# Mutations in an antibody Fv against a bacterial DUF488 domain-containing protein

The starting design, an antibody Fv, had no reliably modelled position on its target, a bacterial DUF488 domain-containing protein. All structures and outcomes here are computed predictions, plausible but untested by experiment.

Target: MTVRIVRLGTPRAADEGLRVGTVRRPPRGVPKSEFASRDFYDVWYPALSPSPELVAQALHATDEKQWRAFVRHFRKEMAEPDASRTLDLLAALSHQTNFSVGCYCEDEARCHRSVLRELLAERGAVID

Starting design: VH: QVQLVQSGAEVKKPGSSVKVSCKASGGTSTHLLIHWVRQAPGQGLEWMGIIFSKYGVVYYNQRFKGRVTITADESTSTAYMELSSLRSEDTAVYYCARIDEYDDNALVNHVWGQGTLVTVSS VL: DIVMTQTPLSLSVTPGQPASISCRSSQSVNEFYLFYGPHWYLQKPGQSPQLLIYEISNRASGVPDRFSGSGSGTDFTLKISRVEAEDVGVYYCMQFSKGLYTFGQGTKLEIK

A model of the two together, with the target as the first chain:
Amino acid sequence: MTVRIVRLGTPRAADEGLRVGTVRRPPRGVPKSEFASRDFYDVWYPALSPSPELVAQALHATDEKQWRAFVRHFRKEMAEPDASRTLDLLAALSHQTNFSVGCYCEDEARCHRSVLRELLAERGAVID
Amino acid sequence: QVQLVQSGAEVKKPGSSVKVSCKASGGTSTHLLIHWVRQAPGQGLEWMGIIFSKYGVVYYNQRFKGRVTITADESTSTAYMELSSLRSEDTAVYYCARIDEYDDNALVNHVWGQGTLVTVSS
Amino acid sequence: DIVMTQTPLSLSVTPGQPASISCRSSQSVNEFYLFYGPHWYLQKPGQSPQLLIYEISNRASGVPDRFSGSGSGTDFTLKISRVEAEDVGVYYCMQFSKGLYTFGQGTKLEIK
Repeated sequence: MTVRIVRLGTPRAADEGLRVGTVRRPPRGVPKSEFASRDFYDVWYPALSPSPELVAQALHATDEKQWRAFVRHFRKEMAEPDASRTLDLLAALSHQTNFSVGCYCEDEARCHRSVLRELLAERGAVID
Repeated sequence: QVQLVQSGAEVKKPGSSVKVSCKASGGTSTHLLIHWVRQAPGQGLEWMGIIFSKYGVVYYNQRFKGRVTITADESTSTAYMELSSLRSEDTAVYYCARIDEYDDNALVNHVWGQGTLVTVSS
Repeated sequence: DIVMTQTPLSLSVTPGQPASISCRSSQSVNEFYLFYGPHWYLQKPGQSPQLLIYEISNRASGVPDRFSGSGSGTDFTLKISRVEAEDVGVYYCMQFSKGLYTFGQGTKLEIK
């Protein structure tokens, strides 16, 4: 049993399980009834995504120093009780069932899902 | 509604500096997300940079590298833009603006200050 | 850097006639999740810019329905179905990409 870190909108693995969209906004220009069938996500969970201001900060980040500042601020947001407890829950569930979390960005190294990977690993998640 | 009120017009000599203020009022947050944009006489709009006061982060247009400093004071809800080593080409109206969307679920009203004319002449 | 190219740069229109302004970006925009623009602004004579259209096609509060926006990819259009005297000014498209906000050169609309 494992959690995967995926790019939303990419083809699903055969045993991926529930795909959780950890993004601030739903995909634009896609009818809600098609989110799952077009491989975006099955469940929308924005509480594990950056706040709107922090999304804007990430989009403005153009060098390594600016990206590290975003990561530091996002980790601070994910340390708030509700987000932290949800991450604890997801890490525990990764031992019991298959599922995935993800975001839209092409490059994981420049997306908050890379930070979610680290946060889940720190909590002992089984990550594929 | 957020309103942005800027400091008054200034006349400066080449080589000096100018600091323009932008006071925000009517918002629901103490955090400032403020852009600075300038417009030379008879010319278009040019983006200068943005401050995210919540995290103390500022990003600049590289065209102004090393000459612009953007700051904020959350206690007075005021953002500042300082441009140094002024040249005649820096004569422009300088605007502060809120033009990023902060809340996905609200209709966005982008808000601009009234503008501050800075004249650089010898 | 992204370049936003507006055409025409100047437009003279008889009142009641339609007008169309094009904005072309040098780089494609992903409309699904990372970027929502361009936006369109009107700067009336002696005034600050004011938002007309946000996120390609949405009218800002108080903007008449004779204004509409459309487009995708790199090509975007602002249309005014019937130009009125109050529409005089300079129209700018604005795009966010790769950490920068970029304005088009502006399109001056005058009444003929």

Numbering is sequential along each chain. H: and L: mark the binder's heavy and light chains, and target residues have no prefix. Each variant was built on and compared with the reference, the best design so far.

## Variant 1

H:Y102D/H:A106L/H:N109F/L:Y33E altered CDR-H3 and CDR-L1, whose original contacts could not be assigned. The binder showed a large gain in predicted affinity and became the reference. H:Leu106 lay against Pro52, Glu53 and Ala56, and L:Glu33 against Tyr104, while the other two made no stable contact. Leucine may have anchored the loop on the target helix, although no mutation was tested alone.

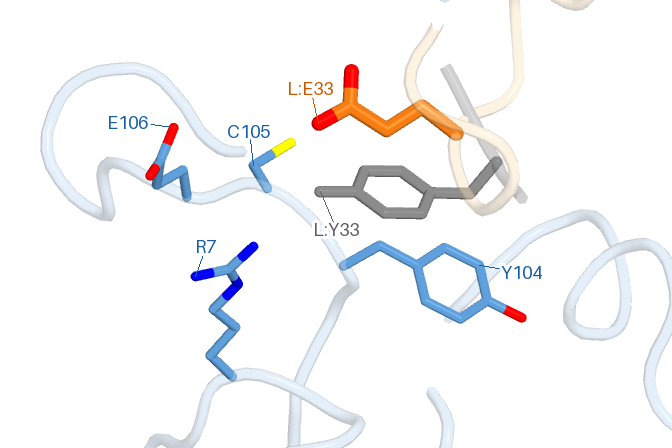
L:Y33E, with the old side chain gray, the new one orange, and target residues including Tyr104 and Cys105 blue. Here and below, any dashes link polar atoms that lie close in one sampled model; a bond that most other predictions lack is treated as absent in the text.

## Variant 2

H:Y55H/H:Y59H/H:L107V/L:F35W replaced H:Tyr55, which contacted Glu53, Leu54, Gln57 and His73, H:Tyr59, which contacted Gln57, His60 and Gln66, and two residues grazing Leu59. The target was predicted to find this a much looser partner. Both histidines formed hydrogen bonds and L:Trp35 met Val55 and Leu59, but H:Asp104 lost its salt bridge to Arg25, which may have outweighed these additions.

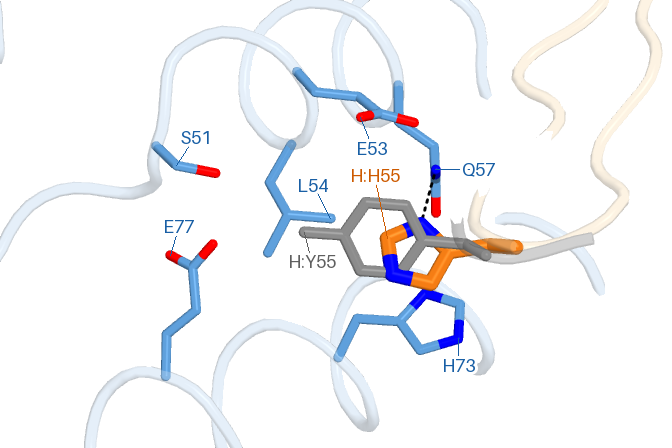
H:Y55H near Gln57 and His73.

## Variant 3

L:E33Y/L:F35L changed residues that rested on Tyr104 and skimmed Leu59, respectively. Predicted affinity turned out about unchanged, and the reference stayed. L:Tyr33 contacted Tyr104 and Cys105, and L:Leu35 reached Arg25. Packing against Tyr104 apparently did not require a charge.

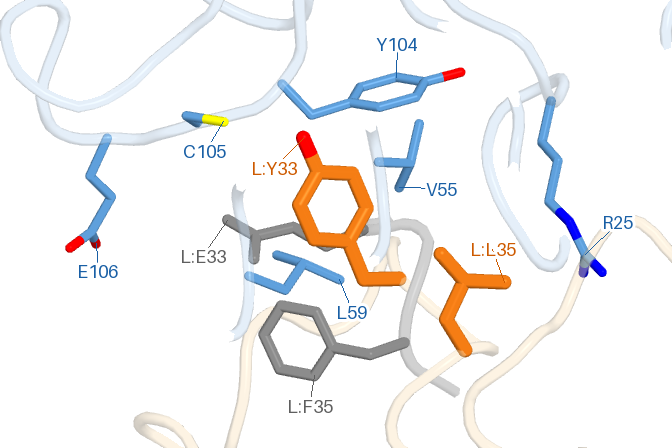
L:E33Y/L:F35L with Arg25, Leu59 and Tyr104.

## Variant 4

In H:F52R/H:Y59N/L:Y36D/L:G99R, the heavy-chain mutations removed rings covering Glu53, Ala56, Gln57, His60 and Gln66; the light-chain sites had little or no contact. In the model, this looked like a large step backward. No dependable binding position remained, perhaps because polar side chains could not replace the aromatic packing.

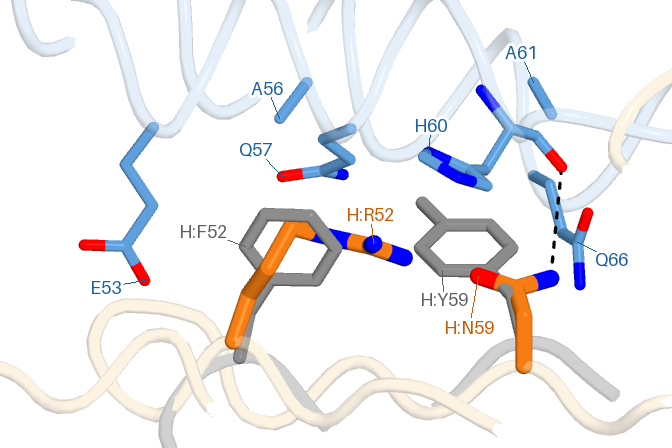
H:F52R/H:Y59N with Ala56, Gln57 and His60.

## Variant 5

H:Y55E/H:Y59R/H:L106Y/L:E31Q altered both tyrosines on Gln57, the leucine on Pro52 and a glutamate brushing Arg28. Predicted binding was roughly unchanged, and the mutations were not kept. H:Glu55 retained Leu54 and His73 despite nearing the like-charged Glu53, H:Arg59 retained His60 and Gln66, and H:Tyr106 retained Pro52 and Glu53. These side chains may have preserved enough packing to compensate.

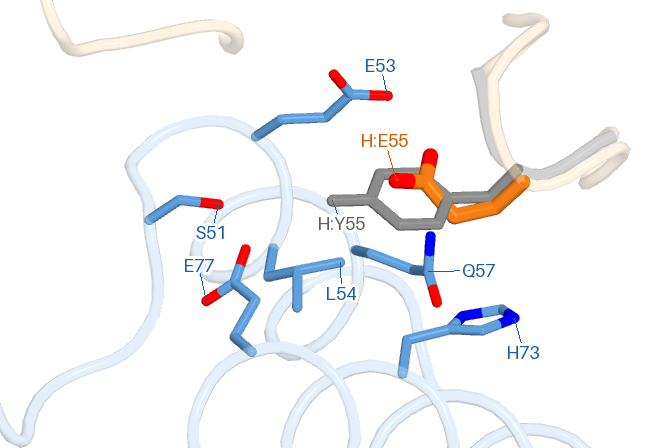
H:Y55E near Glu53, Leu54 and His73.

## Variant 6

H:I50K/L:F32W changed an isoleucine against His60 and a phenylalanine against Pro27, Val30 and Phe40. The swap left a far weaker predicted binder, with no trustworthy placement. Burying a lysine charge or crowding in a larger ring could each have been responsible.

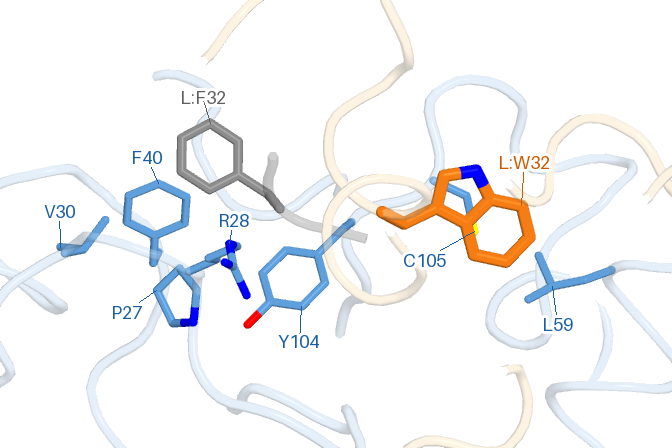
L:F32W overlaid on the earlier design's pose, near Pro27, Val30 and Phe40.

## Variant 7

H:F52K/H:N105Y/L:F32L/L:Y36Q replaced the phenylalanines on Ala56 and Phe40, an asparagine grazing Arg25 and a tyrosine without stable contact. The binder showed a large loss in predicted affinity. It could no longer be placed reliably, possibly because two separate patches lost their aromatic partners.

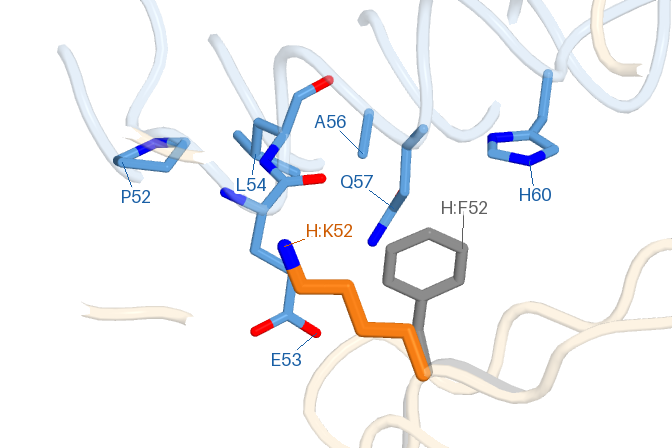
H:F52K overlaid on the earlier design's pose, near Glu53, Ala56 and Gln57.

## Variant 8

L:F32Y/L:L34D changed the ring on Pro27, Val30 and Phe40 and a leucine that scarcely reached Arg25. The target was predicted to find this a tighter partner, and it became the reference. L:Tyr32 contacted Val30, Phe40 and Tyr104, while L:Asp34 formed a salt bridge with Arg25. Pairing an acid with this arginine-rich loop probably helped, although the tyrosine may also have contributed.

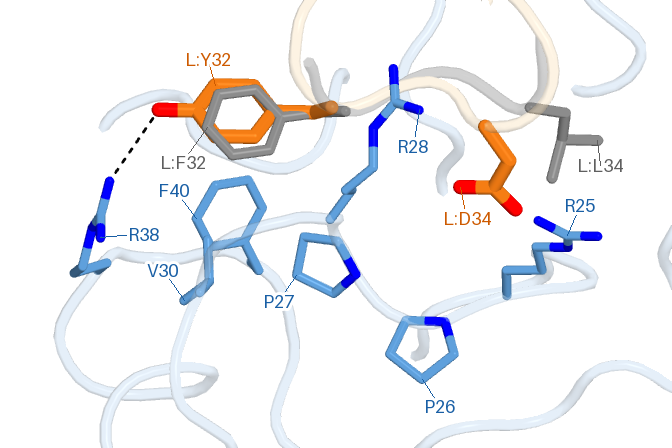
L:F32Y/L:L34D with Arg25, Val30 and Phe40.

## Variant 9

H:F52H/L:D34W replaced the ring on Ala56 and Gln57 and the light-chain aspartate paired with Arg25. Computed affinity turned out much lower. H:His52 touched Glu53 instead, and L:Trp34 lay against Arg25 and Arg28. The lost helix packing and charge pairing were both plausible causes.

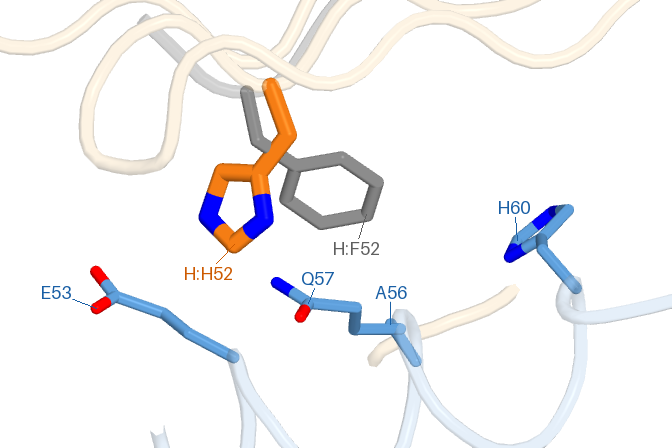
H:F52H near Glu53, Ala56 and Gln57.

## Variant 10

H:D104S/L:Y101F removed a carboxylate bridging to Arg25 and the hydroxyl of a tyrosine hydrogen-bonded to His60. The prediction was a major step backward. H:Ser104 made no stable contact, and L:Phe101 stayed against His60 without the hydrogen bond, suggesting that one or both polar interactions mattered.

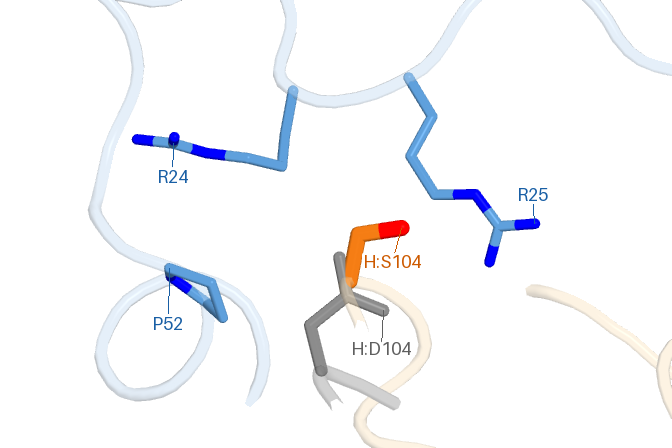
H:D104S with Arg24, Arg25 and Pro52.

## Variant 11

H:Y55I/L:N30D changed the tyrosine spanning Glu53, Leu54, Gln57 and His73 and an asparagine brushing Tyr104. Modelled binding was sharply reduced. H:Ile55 kept Leu54 and Gln57 only, and L:Asp30 had no lasting contact. Although H:Lys54 gained a salt bridge to Glu53, H:Leu33, H:Ile50 and H:Phe52 lost contacts, so the branched residue may have disturbed neighbouring packing.

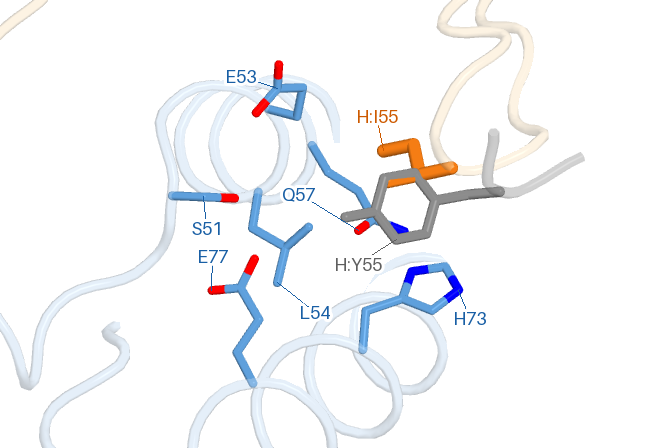
H:Y55I near Leu54, Gln57 and His73.

## Variant 12

H:I50N/H:F52L/H:Y55T/L:Y32W altered three residues along the Glu53–His60 stretch and the tyrosine on Val30, Phe40 and Tyr104. These swaps left a much weaker predicted binder. H:Asn50 hydrogen-bonded to His60 and H:Leu52 kept Gln57, but H:Thr55 only grazed Glu53 and L:Trp32 disengaged. Reduced packing by both chains was the likely cost.

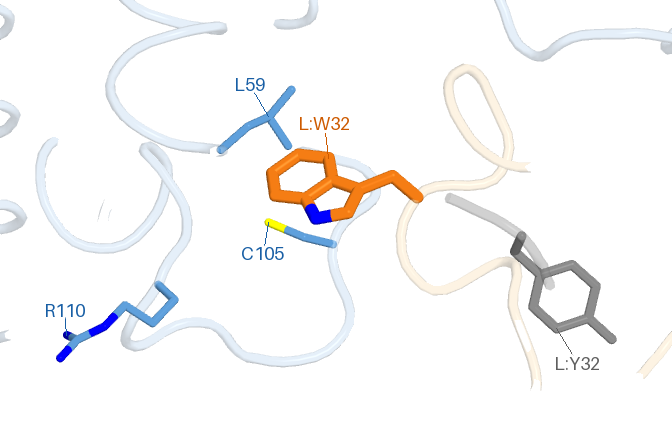
L:Y32W, with the old binder overlaid on the new pose, near Leu59, Cys105 and Arg110.

## Variant 13

H:F52N/L:F35Q put amides in place of rings lying on Ala56 and Gln57, and on Arg25 and Val55. The binder showed a steep loss in expected affinity. It shifted on the target, with H:Asn52 hydrogen-bonding to the Glu53 backbone and L:Gln35 merely skimming the arginines. Nonpolar bulk may have been needed to keep it seated.

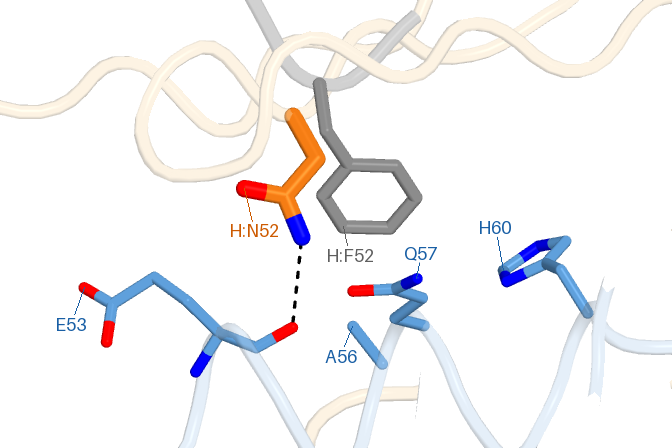
H:F52N near Glu53, Ala56 and Gln57.

## Variant 14

H:I34V/H:L106P/L:E33D/L:D34V changed a noncontacting isoleucine, the leucine on Pro52, Glu53 and Ala56, and the acids on Tyr104 and Arg25. The model made this a looser partner. H:Pro106 lost Glu53, L:Asp33 lost Tyr104, and L:Val34 traded the salt bridge for contact with Arg28. Any of these could have contributed.

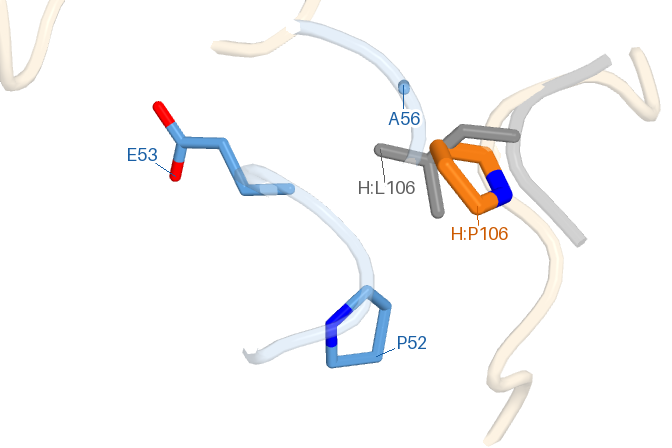
H:L106P with Pro52, Glu53 and Ala56.

## Variant 15

H:K54S/H:Y59M/H:N105R/L:G99N replaced the tyrosine on Gln57, His60 and Gln66 and three residues with marginal contacts. Predicted affinity turned out far lower, and no reliable placement emerged. An arginine introduced near Arg25 might have been repelled, but the cause remained unresolved.

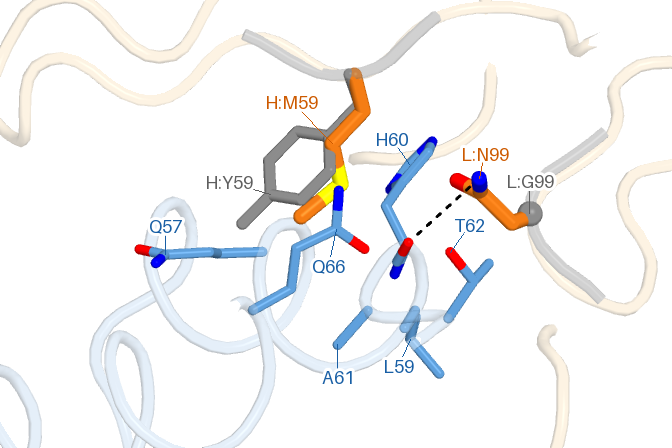
H:Y59M/L:G99N with Leu59, His60 and Gln66.

## Variant 16

L:E33D/L:D34L shortened the glutamate on Tyr104 and removed an acid paired with Arg25. This looked like a step backward in predicted binding. L:Asp33 had no stable contact, and L:Leu34 touched Arg25 and Arg28 without pairing charges. The resemblance to variant 14 suggested that reach at the first position, charge at the second, or both were useful.

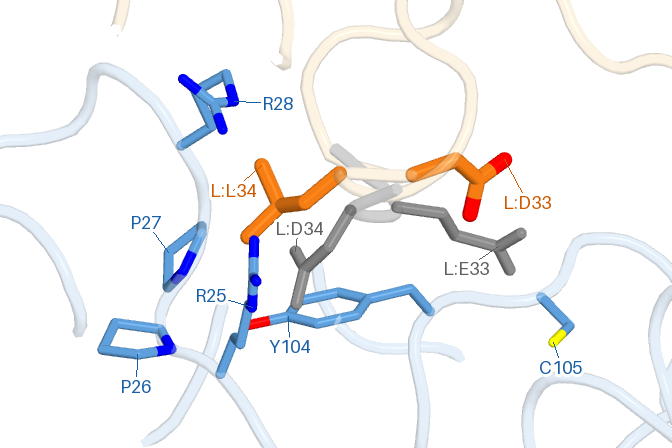
L:E33D/L:D34L with Arg25, Arg28 and Tyr104.

## Variant 17

H:I99N/L:F35L changed an isoleucine without stable target contact and the ring on Arg25 and Val55. Predicted binding improved, and this became the reference. H:Asn99 also made no stable contact, and L:Leu35 kept only Arg25. The contacts did not explain the gain, and L:F35L had been part of a neutral pair in variant 3.

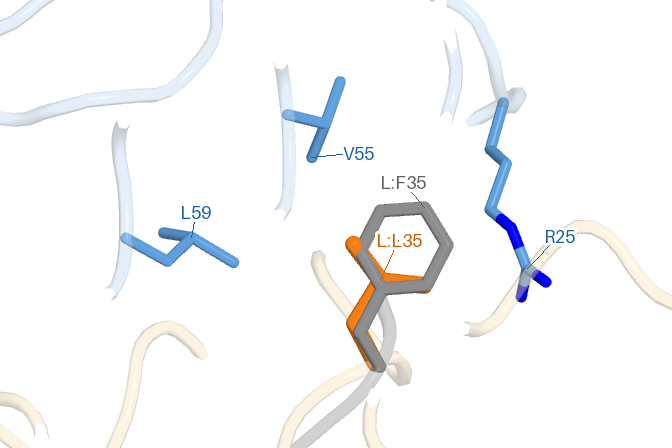
L:F35L with Arg25, Val55 and Leu59.

## The final design and what the predictions favor

Variant 17 was the best overall, with far better predicted binding than the start. It combined the mutations of variants 1, 8 and 17.

Final design: VH: QVQLVQSGAEVKKPGSSVKVSCKASGGTSTHLLIHWVRQAPGQGLEWMGIIFSKYGVVYYNQRFKGRVTITADESTSTAYMELSSLRSEDTAVYYCARNDEDDDNLLVFHVWGQGTLVTVSS VL: DIVMTQTPLSLSVTPGQPASISCRSSQSVNEYEDLYGPHWYLQKPGQSPQLLIYEISNRASGVPDRFSGSGSGTDFTLKISRVEAEDVGVYYCMQFSKGLYTFGQGTKLEIK

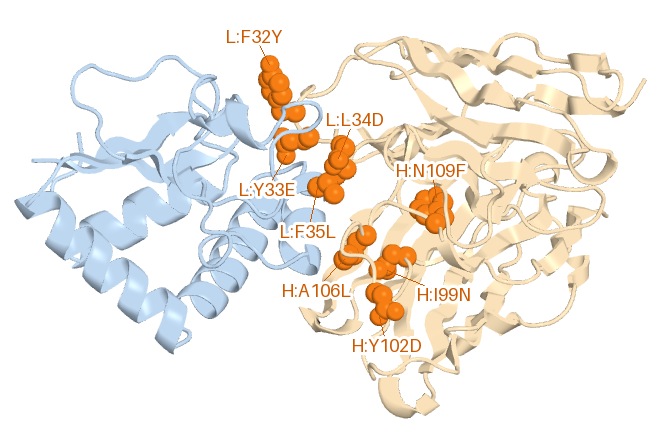
The final complex, with the target pale blue, the binder pale orange and side chains differing from the start as orange spheres.

Because mutations always came in groups, preferences at single positions are inferences. Along the Pro52–His60 helix, the predictions favor nonpolar and aromatic packing from H:Ile50, H:Phe52, H:Tyr55, H:Tyr59 and H:Leu106, with L:Tyr101 hydrogen-bonding to His60. Positions H:55 and H:59 tolerated long charged side chains in one combination.

At the arginine-rich loop, they favor acids: H:Asp104, L:Asp34 and L:Glu55 all paired with Arg25, and H:Asp104 also with Arg24. Nearby, they favor a single aromatic ring at L:32 against Val30 and Phe40, and a side chain at L:33 long enough to reach Tyr104.

They argue against replacing H:Phe52, removing the acids around Arg25, putting polar residues at H:50 or branched ones at H:55, and enlarging L:32 to tryptophan.